# Nanobody mutations against a Labilibaculum STAS/SEC14 domain

The target is a STAS/SEC14 domain-containing protein from Labilibaculum, and the sequence shown may be a single domain of it. The site is a mostly helical surface, with nonpolar side chains bordered by acidic ones. The binder is a 112-residue nanobody (VHH).

Target sequence: MNVELIGRIDFKEMSAYCEKISKDNNLPGSLRILEDATLAVFDFDIDKVDQINQIMVSRIAGNRIIIHALLRTEPISTAYGMISEMANTDPRYNAKVFSTWQIAMDWLQSR

Starting nanobody: EVQLVESGGGLVQAGGSLRLSCVASGIDISDNVMAWYRQPPGNERDWVATIYKDLTKYADSVKGRFTVSRDNAKNTLYLQMNSLEPEDTATYYCWDFKNRIWGQGTLVTVSS

Co-folded model of the target and the binder:
Amino acid sequence: MNVELIGRIDFKEMSAYCEKISKDNNLPGSLRILEDATLAVFDFDIDKVDQINQIMVSRIAGNRIIIHALLRTEPISTAYGMISEMANTDPRYNAKVFSTWQIAMDWLQSR
Amino acid sequence: EVQLVESGGGLVQAGGSLRLSCVASGIDISDNVMAWYRQPPGNERDWVATIYKDLTKYADSVKGRFTVSRDNAKNTLYLQMNSLEPEDTATYYCWDFKNRIWGQGTLVTVSS
């Protein structure tokens, strides 16, 4: 699954995106996401990243595993991704930040 | 005015150690996201380490060798660099998320 985030992304938009993924029953049990946010500007309090993580995991159906590669090349967007990775405690959700597409894709394929 | 001032760079032999400091003024770093970046000669600025509250994360190339920390009483961010390699040669920059600012950089040169 490839996702591209472009432009200014506020808390409401990010929450809706995560909720749509977490509760979509048509997605596979092992969901691999490449999220390209290299052209995005996150416009919400970074302390709300914990709430975004909780939305992503709140409705994980059964034994679904989410493997989430976060592609970031700019320091601000990188910080958002790293806080998501560092603050996550749910083993069903696995996030990691990458600066290059190829390394992110290799990581996704190795899981 | 918000400023970040790095220091502690210099010339060191491979296998050696250095501790970099980043003194912040005009802000309180205690709850802030802070990071170290480095720019090797002729290359792009690369991420090295991030600290947020008690959580730390490192680039794979430095994991196990570098340690980021902060002293809130001194409003200072540190980077302890051990087992230095020639490829660690770079200008090291402190970065503050809250105010979106960089320090001026401190040069680290690792000789073989």

Residues are numbered sequentially along each chain, without an antibody numbering scheme. All structures and outcomes here are computed, and no affinity is measured.

The starting nanobody reaches the target's helix around Pro75 to Met86 with all three CDRs and with framework residues Trp47 and Trp102. Each mutant is made from the baseline, the best design so far, and compared with it.

## Lys57→Leu

Lys57→Leu is expected to be a much weaker binder. In the baseline, this CDR2 lysine lies against the target's Met82, Glu85 and Met86 and forms a salt bridge with Glu85. Leucine is nonpolar like the lysine's stem but has no charged tip, which may be why the mutant has no reliable modelled pose.

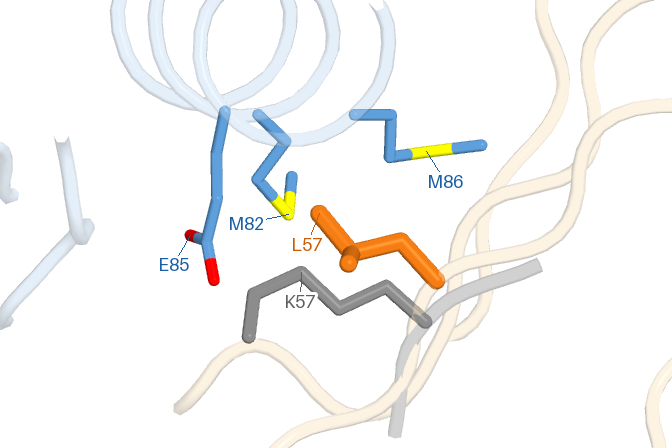
Lys57→Leu beside target Met82, Glu85 and Met86, with the old side chain gray, the new one orange and target residues blue. In every panel, a dashed line is a polar contact in that particular model; the description keeps to bonds found in a majority of the models.

## Val33→Ile/Lys57→Arg

With Val33→Ile/Lys57→Arg, predicted affinity is far lower. Val33 in CDR1 rests on the target's Ile83, and isoleucine adds bulk there. Arginine keeps the charge that suits Glu85, but on a larger, flatter group. The complex is too uncertain to show whether either mutation causes crowding, or which matters more.

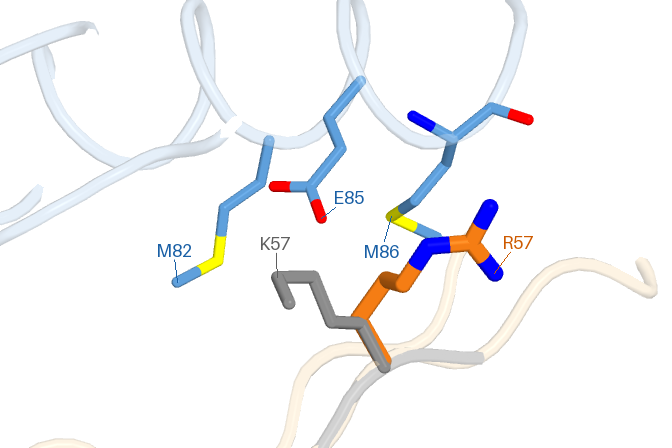
Lys57→Arg overlaid on the baseline pose, near target Met82, Glu85 and Met86.

## Phe97→Lys

Phe97→Lys is expected to hurt badly. The CDR3 phenylalanine covers a hydrophobic patch made of the target's Ile46, Ile76, Ala79 and Tyr80. No convincing pose emerges with lysine, plausibly because burying a charge in that patch is costly.

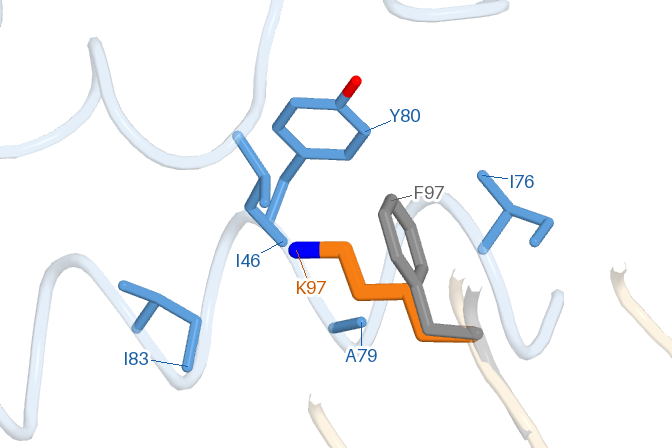
Lys in place of Phe97, overlaid on the baseline pose among target Ile46, Ile76, Ala79, Tyr80 and Ile83.

## Leu55→Phe

The Leu55→Phe mutant is predicted to bind far more weakly. Leu55 in CDR2 leans on the target's Met86. Aromatic rings often pair well with methionine, yet this mutant cannot be placed with confidence. The old contact does not explain the result, although a rigid ring may be too large here.

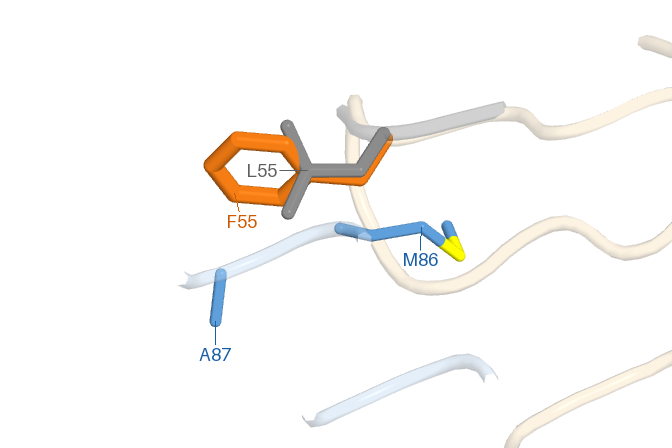
Leu55→Phe overlaid on the baseline pose, next to target Met86 and Ala87.

## Trp95→Leu

Trp95→Leu is expected to be a stronger binder. The CDR3 tryptophan lies across the target's Pro75, Ile76 and Ala79, whereas leucine only grazes Pro75. Elsewhere, binder Thr50 gains contact with the target's Met82 and Met86, and binder Tyr52 moves its hydrogen bond from the target's Asp47 to Asp50. Binder Phe97 lets go of Ile46 and Tyr80.

Since the leucine itself touches so little, the benefit is probably indirect: removing a bulky ring may let the nanobody settle differently on the helix. This mutant becomes the baseline.

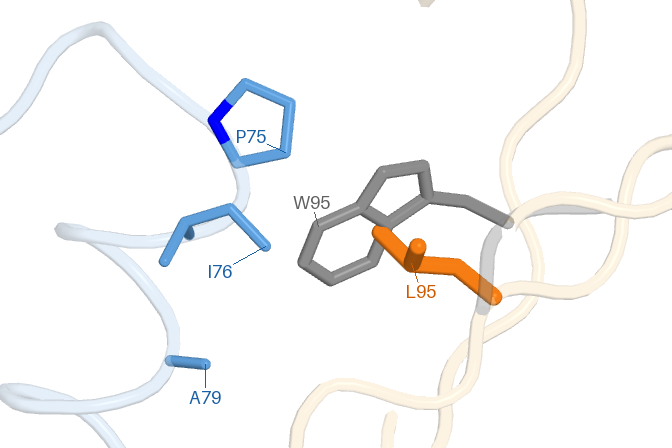
Trp95→Leu with target Pro75, Ile76 and Ala79.

## Lys98→Phe

Predicted affinity drops sharply with Lys98→Phe. In the new baseline, this CDR3 lysine rests against the target's Asp47 and makes a salt bridge with it. A phenyl ring offers the carboxylate no comparable partner, a likely reason the mutant lacks a dependable pose.

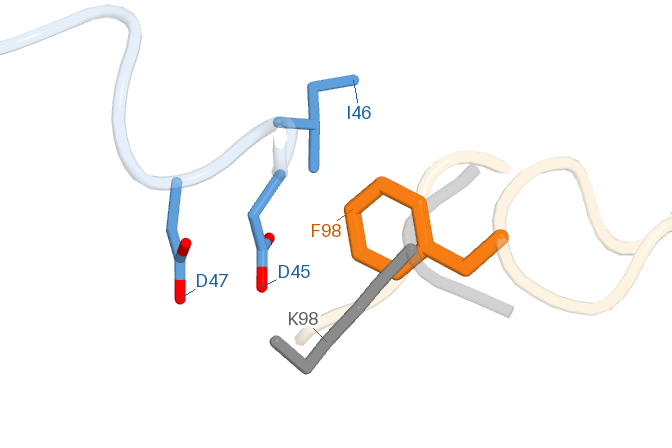
Lys98→Phe near target Asp45, Ile46 and Asp47.

## Phe97→Tyr/Arg100→Met

Phe97→Tyr/Arg100→Met is expected to be a far weaker binder. Phe97 now sits on the target's Pro75, Ile76 and Ala79. Arg100, also in CDR3, lies along Ile76 and hydrogen-bonds to Tyr80 and the backbone of Phe42.

Tyrosine brings a hydroxyl to a nonpolar surface, and methionine cannot donate arginine's hydrogen bonds. Either could explain why no clear binding mode remains.

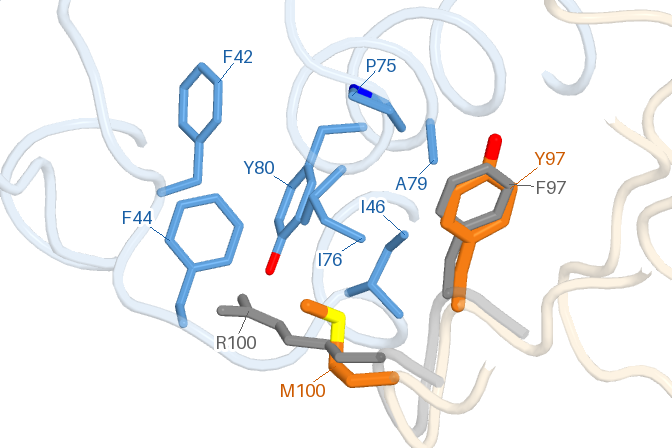
Phe97→Tyr/Arg100→Met with target residues including Phe42, Pro75, Ile76, Ala79 and Tyr80.

## Lys98→Glu

Lys98→Glu is predicted to bind much more weakly. It replaces the salt-bridge partner of the target's Asp47 with a like charge, and the modelled complex becomes unreliable. Repulsion may contribute, but uncharged phenylalanine also fares badly, so the shared explanation is probably the loss of lysine's positive charge.

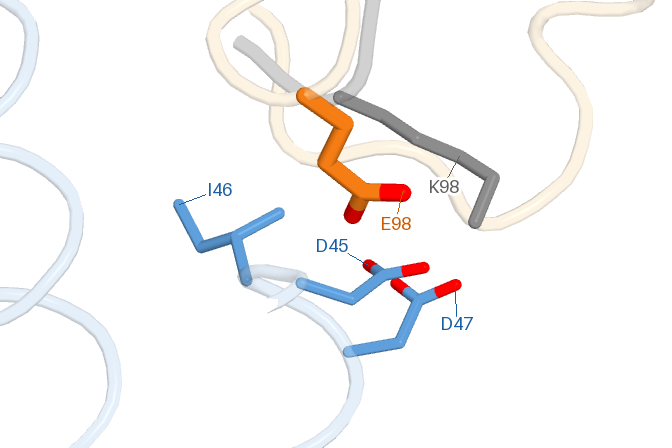
Lys98→Glu overlaid on the baseline pose, beside target Asp45, Ile46 and Asp47.

## Lys57→Leu/Phe97→Lys

Combining Lys57→Leu/Phe97→Lys is expected to hurt severely. The mutant gives up the salt bridge to the target's Glu85 and puts a charge where phenylalanine meets Pro75, Ile76 and Ala79. It has no credible pose. Each mutation is also unfavorable alone in the starting design, and Leu95 does not rescue the pair.

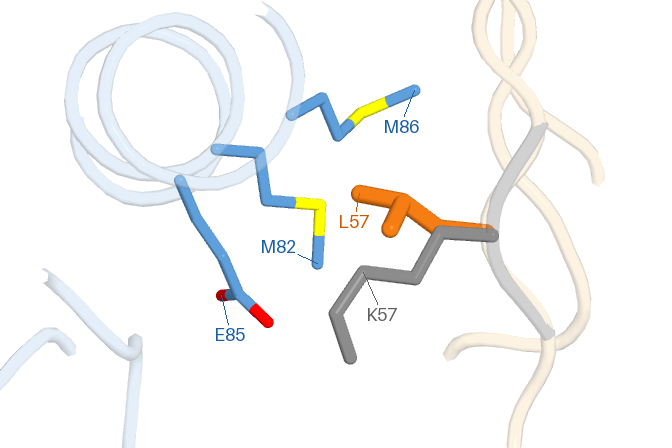
Lys57→Leu overlaid on the baseline pose, with target Met82, Glu85 and Met86.

## Thr50→Phe/Lys57→Ser

For Thr50→Phe/Lys57→Ser, predicted affinity is much lower. Thr50 in CDR2 fits against the target's Met82 and Met86, where a ring may lack room. Serine is uncharged and probably too short to replace lysine's contacts with Glu85 and Met86. The placement is uncertain, and the two effects cannot be separated.

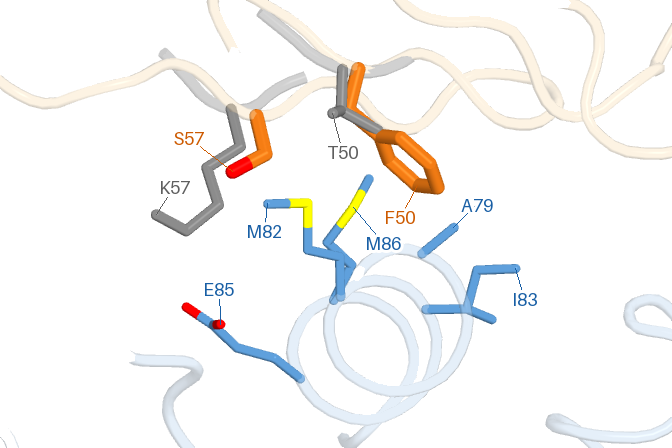
Thr50→Phe/Lys57→Ser near target Ala79, Met82, Ile83, Glu85 and Met86.

## Tyr52→Phe/Leu55→Asn

The Tyr52→Phe/Leu55→Asn mutant is expected to be a much weaker binder. Tyr52 in CDR2 touches the target's Asp50, Ile83 and Ala87 and hydrogen-bonds to Asp50, while Leu55 covers Met86 and Ala87. Phenylalanine keeps the ring without its hydroxyl, and asparagine presents a polar amide to a nonpolar surface. No trustworthy pose results, and neither mutation can be singled out.

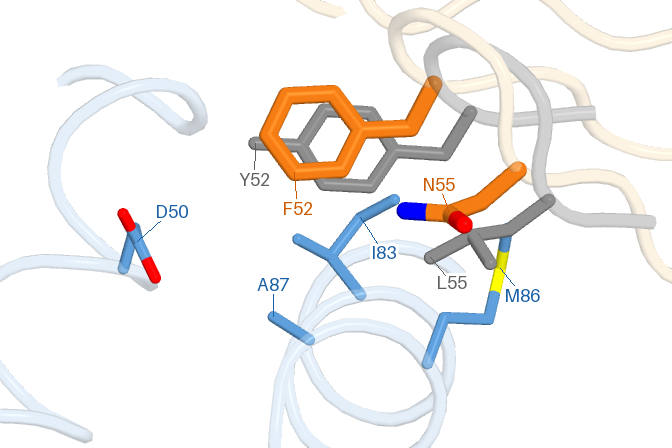
Tyr52→Phe/Leu55→Asn with target Asp50, Ile83, Met86 and Ala87.

## Arg100→Trp

Arg100→Trp is predicted to bind far more weakly. Tryptophan could in principle cover the target's Ile76, but its stiff ring is unlikely to reproduce arginine's hydrogen bonds to both Tyr80 and the Phe42 backbone. The mutant finds no well-defined pose. This single mutation suggests that arginine's reach and polar tip matter.

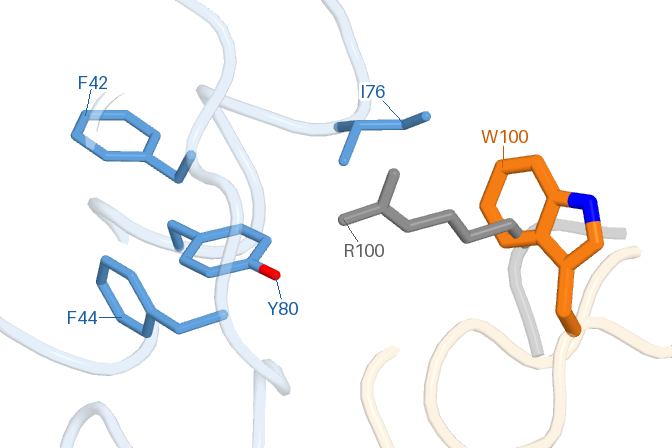
Arg100→Trp among target Phe42, Phe44, Ile76 and Tyr80.

## Tyr52→Ser/Phe97→Pro

Tyr52→Ser/Phe97→Pro is expected to help. Ser52 touches the target's Met86, giving up the tyrosine's contacts with Asp50, Ile83 and Ala87, hydrogen bond included. Pro97 keeps only Ala79 from the phenylalanine's footprint. Meanwhile, binder Leu95 settles onto Pro75 and Ile76, binder Lys98 gains Ile46, and binder Leu55 loses Ala87.

Smaller side chains may again allow neighbors to fit more closely, and proline may stiffen CDR3 while keeping position 97 nonpolar. The gain belongs to the pair, and both mutations enter the baseline. Tyrosine's hydrogen bond to Asp50 appears dispensable, at least in this setting.

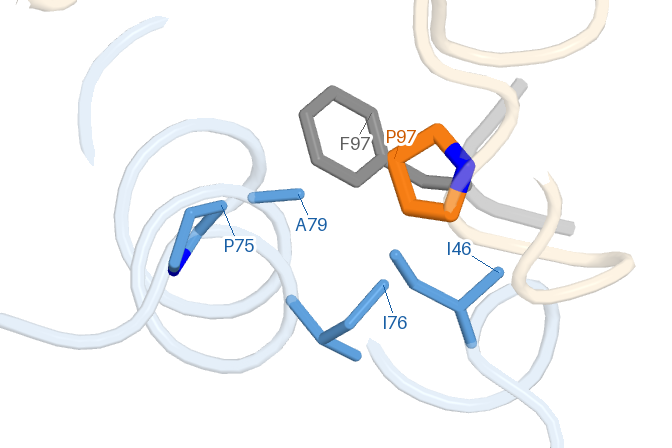
Phe97→Pro with target Ile46, Pro75, Ile76 and Ala79.

## Lys53→Arg

Lys53→Arg leaves predicted affinity about the same. The CDR2 lysine forms a salt bridge with the target's Asp50, which arginine only brushes, and binder Ser52 loses its contact with Met86. That salt bridge may contribute little, or the retained charge may be enough. The baseline keeps lysine.

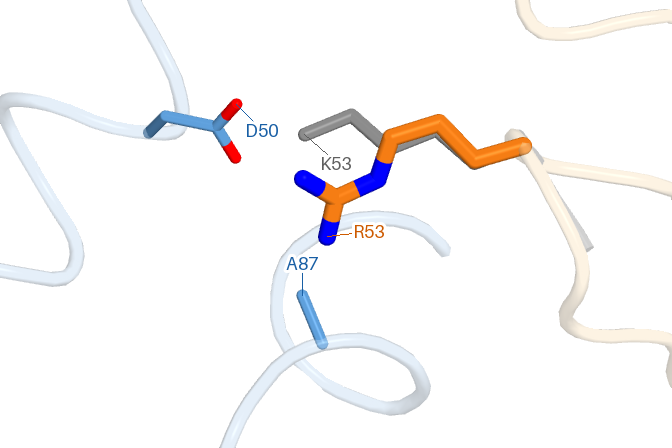
Lys53→Arg near target Asp50 and Ala87.

## Thr50→Gly/Lys53→Arg

Thr50→Gly/Lys53→Arg is expected to be a far weaker binder. Glycine loses threonine's contact with the target's Met82 and scarcely reaches Met86, and Arg53 has no consistent partner. Binder Ser52 leaves Met86 and binder Lys98 leaves Ile46. A new hydrogen bond from binder Tyr37 to the Pro75 backbone, and contact between Pro97 and Ile46, do not compensate.

Because Lys53→Arg alone changes little, Thr50→Gly is the likely cause. Removing the side chain may leave a gap beside the methionines or loosen CDR2.

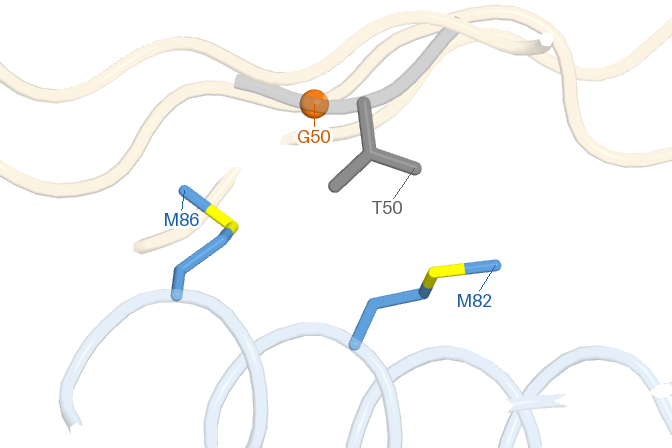
Thr50→Gly beside target Met82 and Met86.

## Leu95→Asp/Arg100→Asn

With Leu95→Asp/Arg100→Asn, the nanobody is predicted to bind much more weakly. Aspartate puts a charge where leucine meets the target's Pro75 and Ile76. Asparagine is probably too short to reach Tyr80 and the Phe42 backbone as arginine does. Both are plausible liabilities, and the complex is too poorly defined to distinguish them.

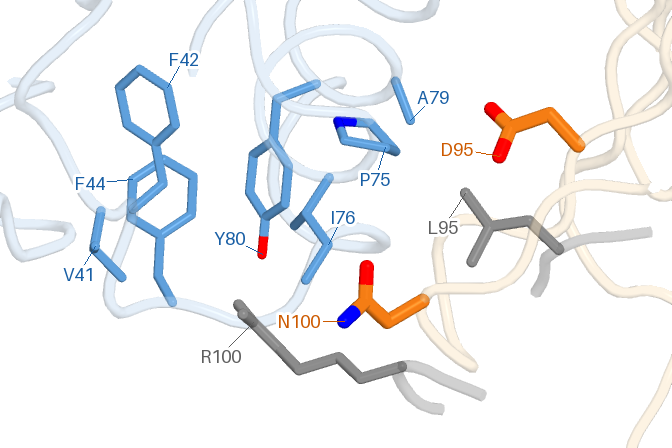
Leu95→Asp/Arg100→Asn with target residues including Phe42, Pro75, Ile76, Ala79 and Tyr80.

## The resulting design

The best design carries Tyr52→Ser/Trp95→Leu/Phe97→Pro. It is predicted to bind far more tightly than the starting nanobody, and its interface is modelled with confidence.

Final nanobody: EVQLVESGGGLVQAGGSLRLSCVASGIDISDNVMAWYRQPPGNERDWVATISKDLTKYADSVKGRFTVSRDNAKNTLYLQMNSLEPEDTATYYCLDPKNRIWGQGTLVTVSS

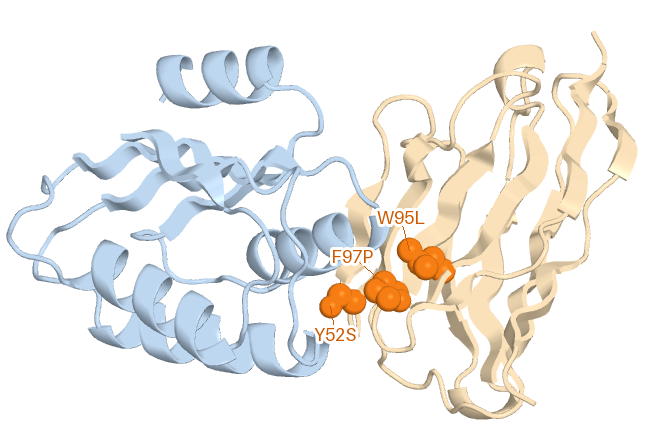
The final complex, with the target pale blue, the binder pale orange and side chains that differ from the start as orange spheres.

## What this target wants from a binder

The predictions favor compact side chains over the target's nonpolar helix face. Binder Leu95 covers Pro75 and Ile76, Pro97 meets Ala79, and Val33 touches Ile46 and Ile83. Thr50, Ser52 and Leu55 gather around Met86, with Thr50 also reaching Met82. Ser52 and Pro97 are supported only as a pair. Framework residues, untested by mutation, complete the surface: Tyr37 and Trp102 on Pro75, and Trp47 on Met82.

Around that core, the predictions favor long, positively charged side chains. Binder Lys57 pairs with the target's Glu85, Lys98 pairs with Asp45 and Asp47, and Arg100 hydrogen-bonds to Tyr80 and the Phe42 backbone. Every mutant that replaces one of these has much lower predicted affinity. Position 53, near Asp50, accepts lysine or arginine.

The models argue against removing those charges, burying a charge at 97, placing phenylalanine at 55, or shrinking 50 to glycine. Aspartate at 95, asparagine at 55 and phenylalanine at 50 are also suspect, though each appears only alongside another mutation. Large aromatics at 52, 95 and 97 touch more of the target individually, but the design with smaller residues there is expected to be the stronger binder.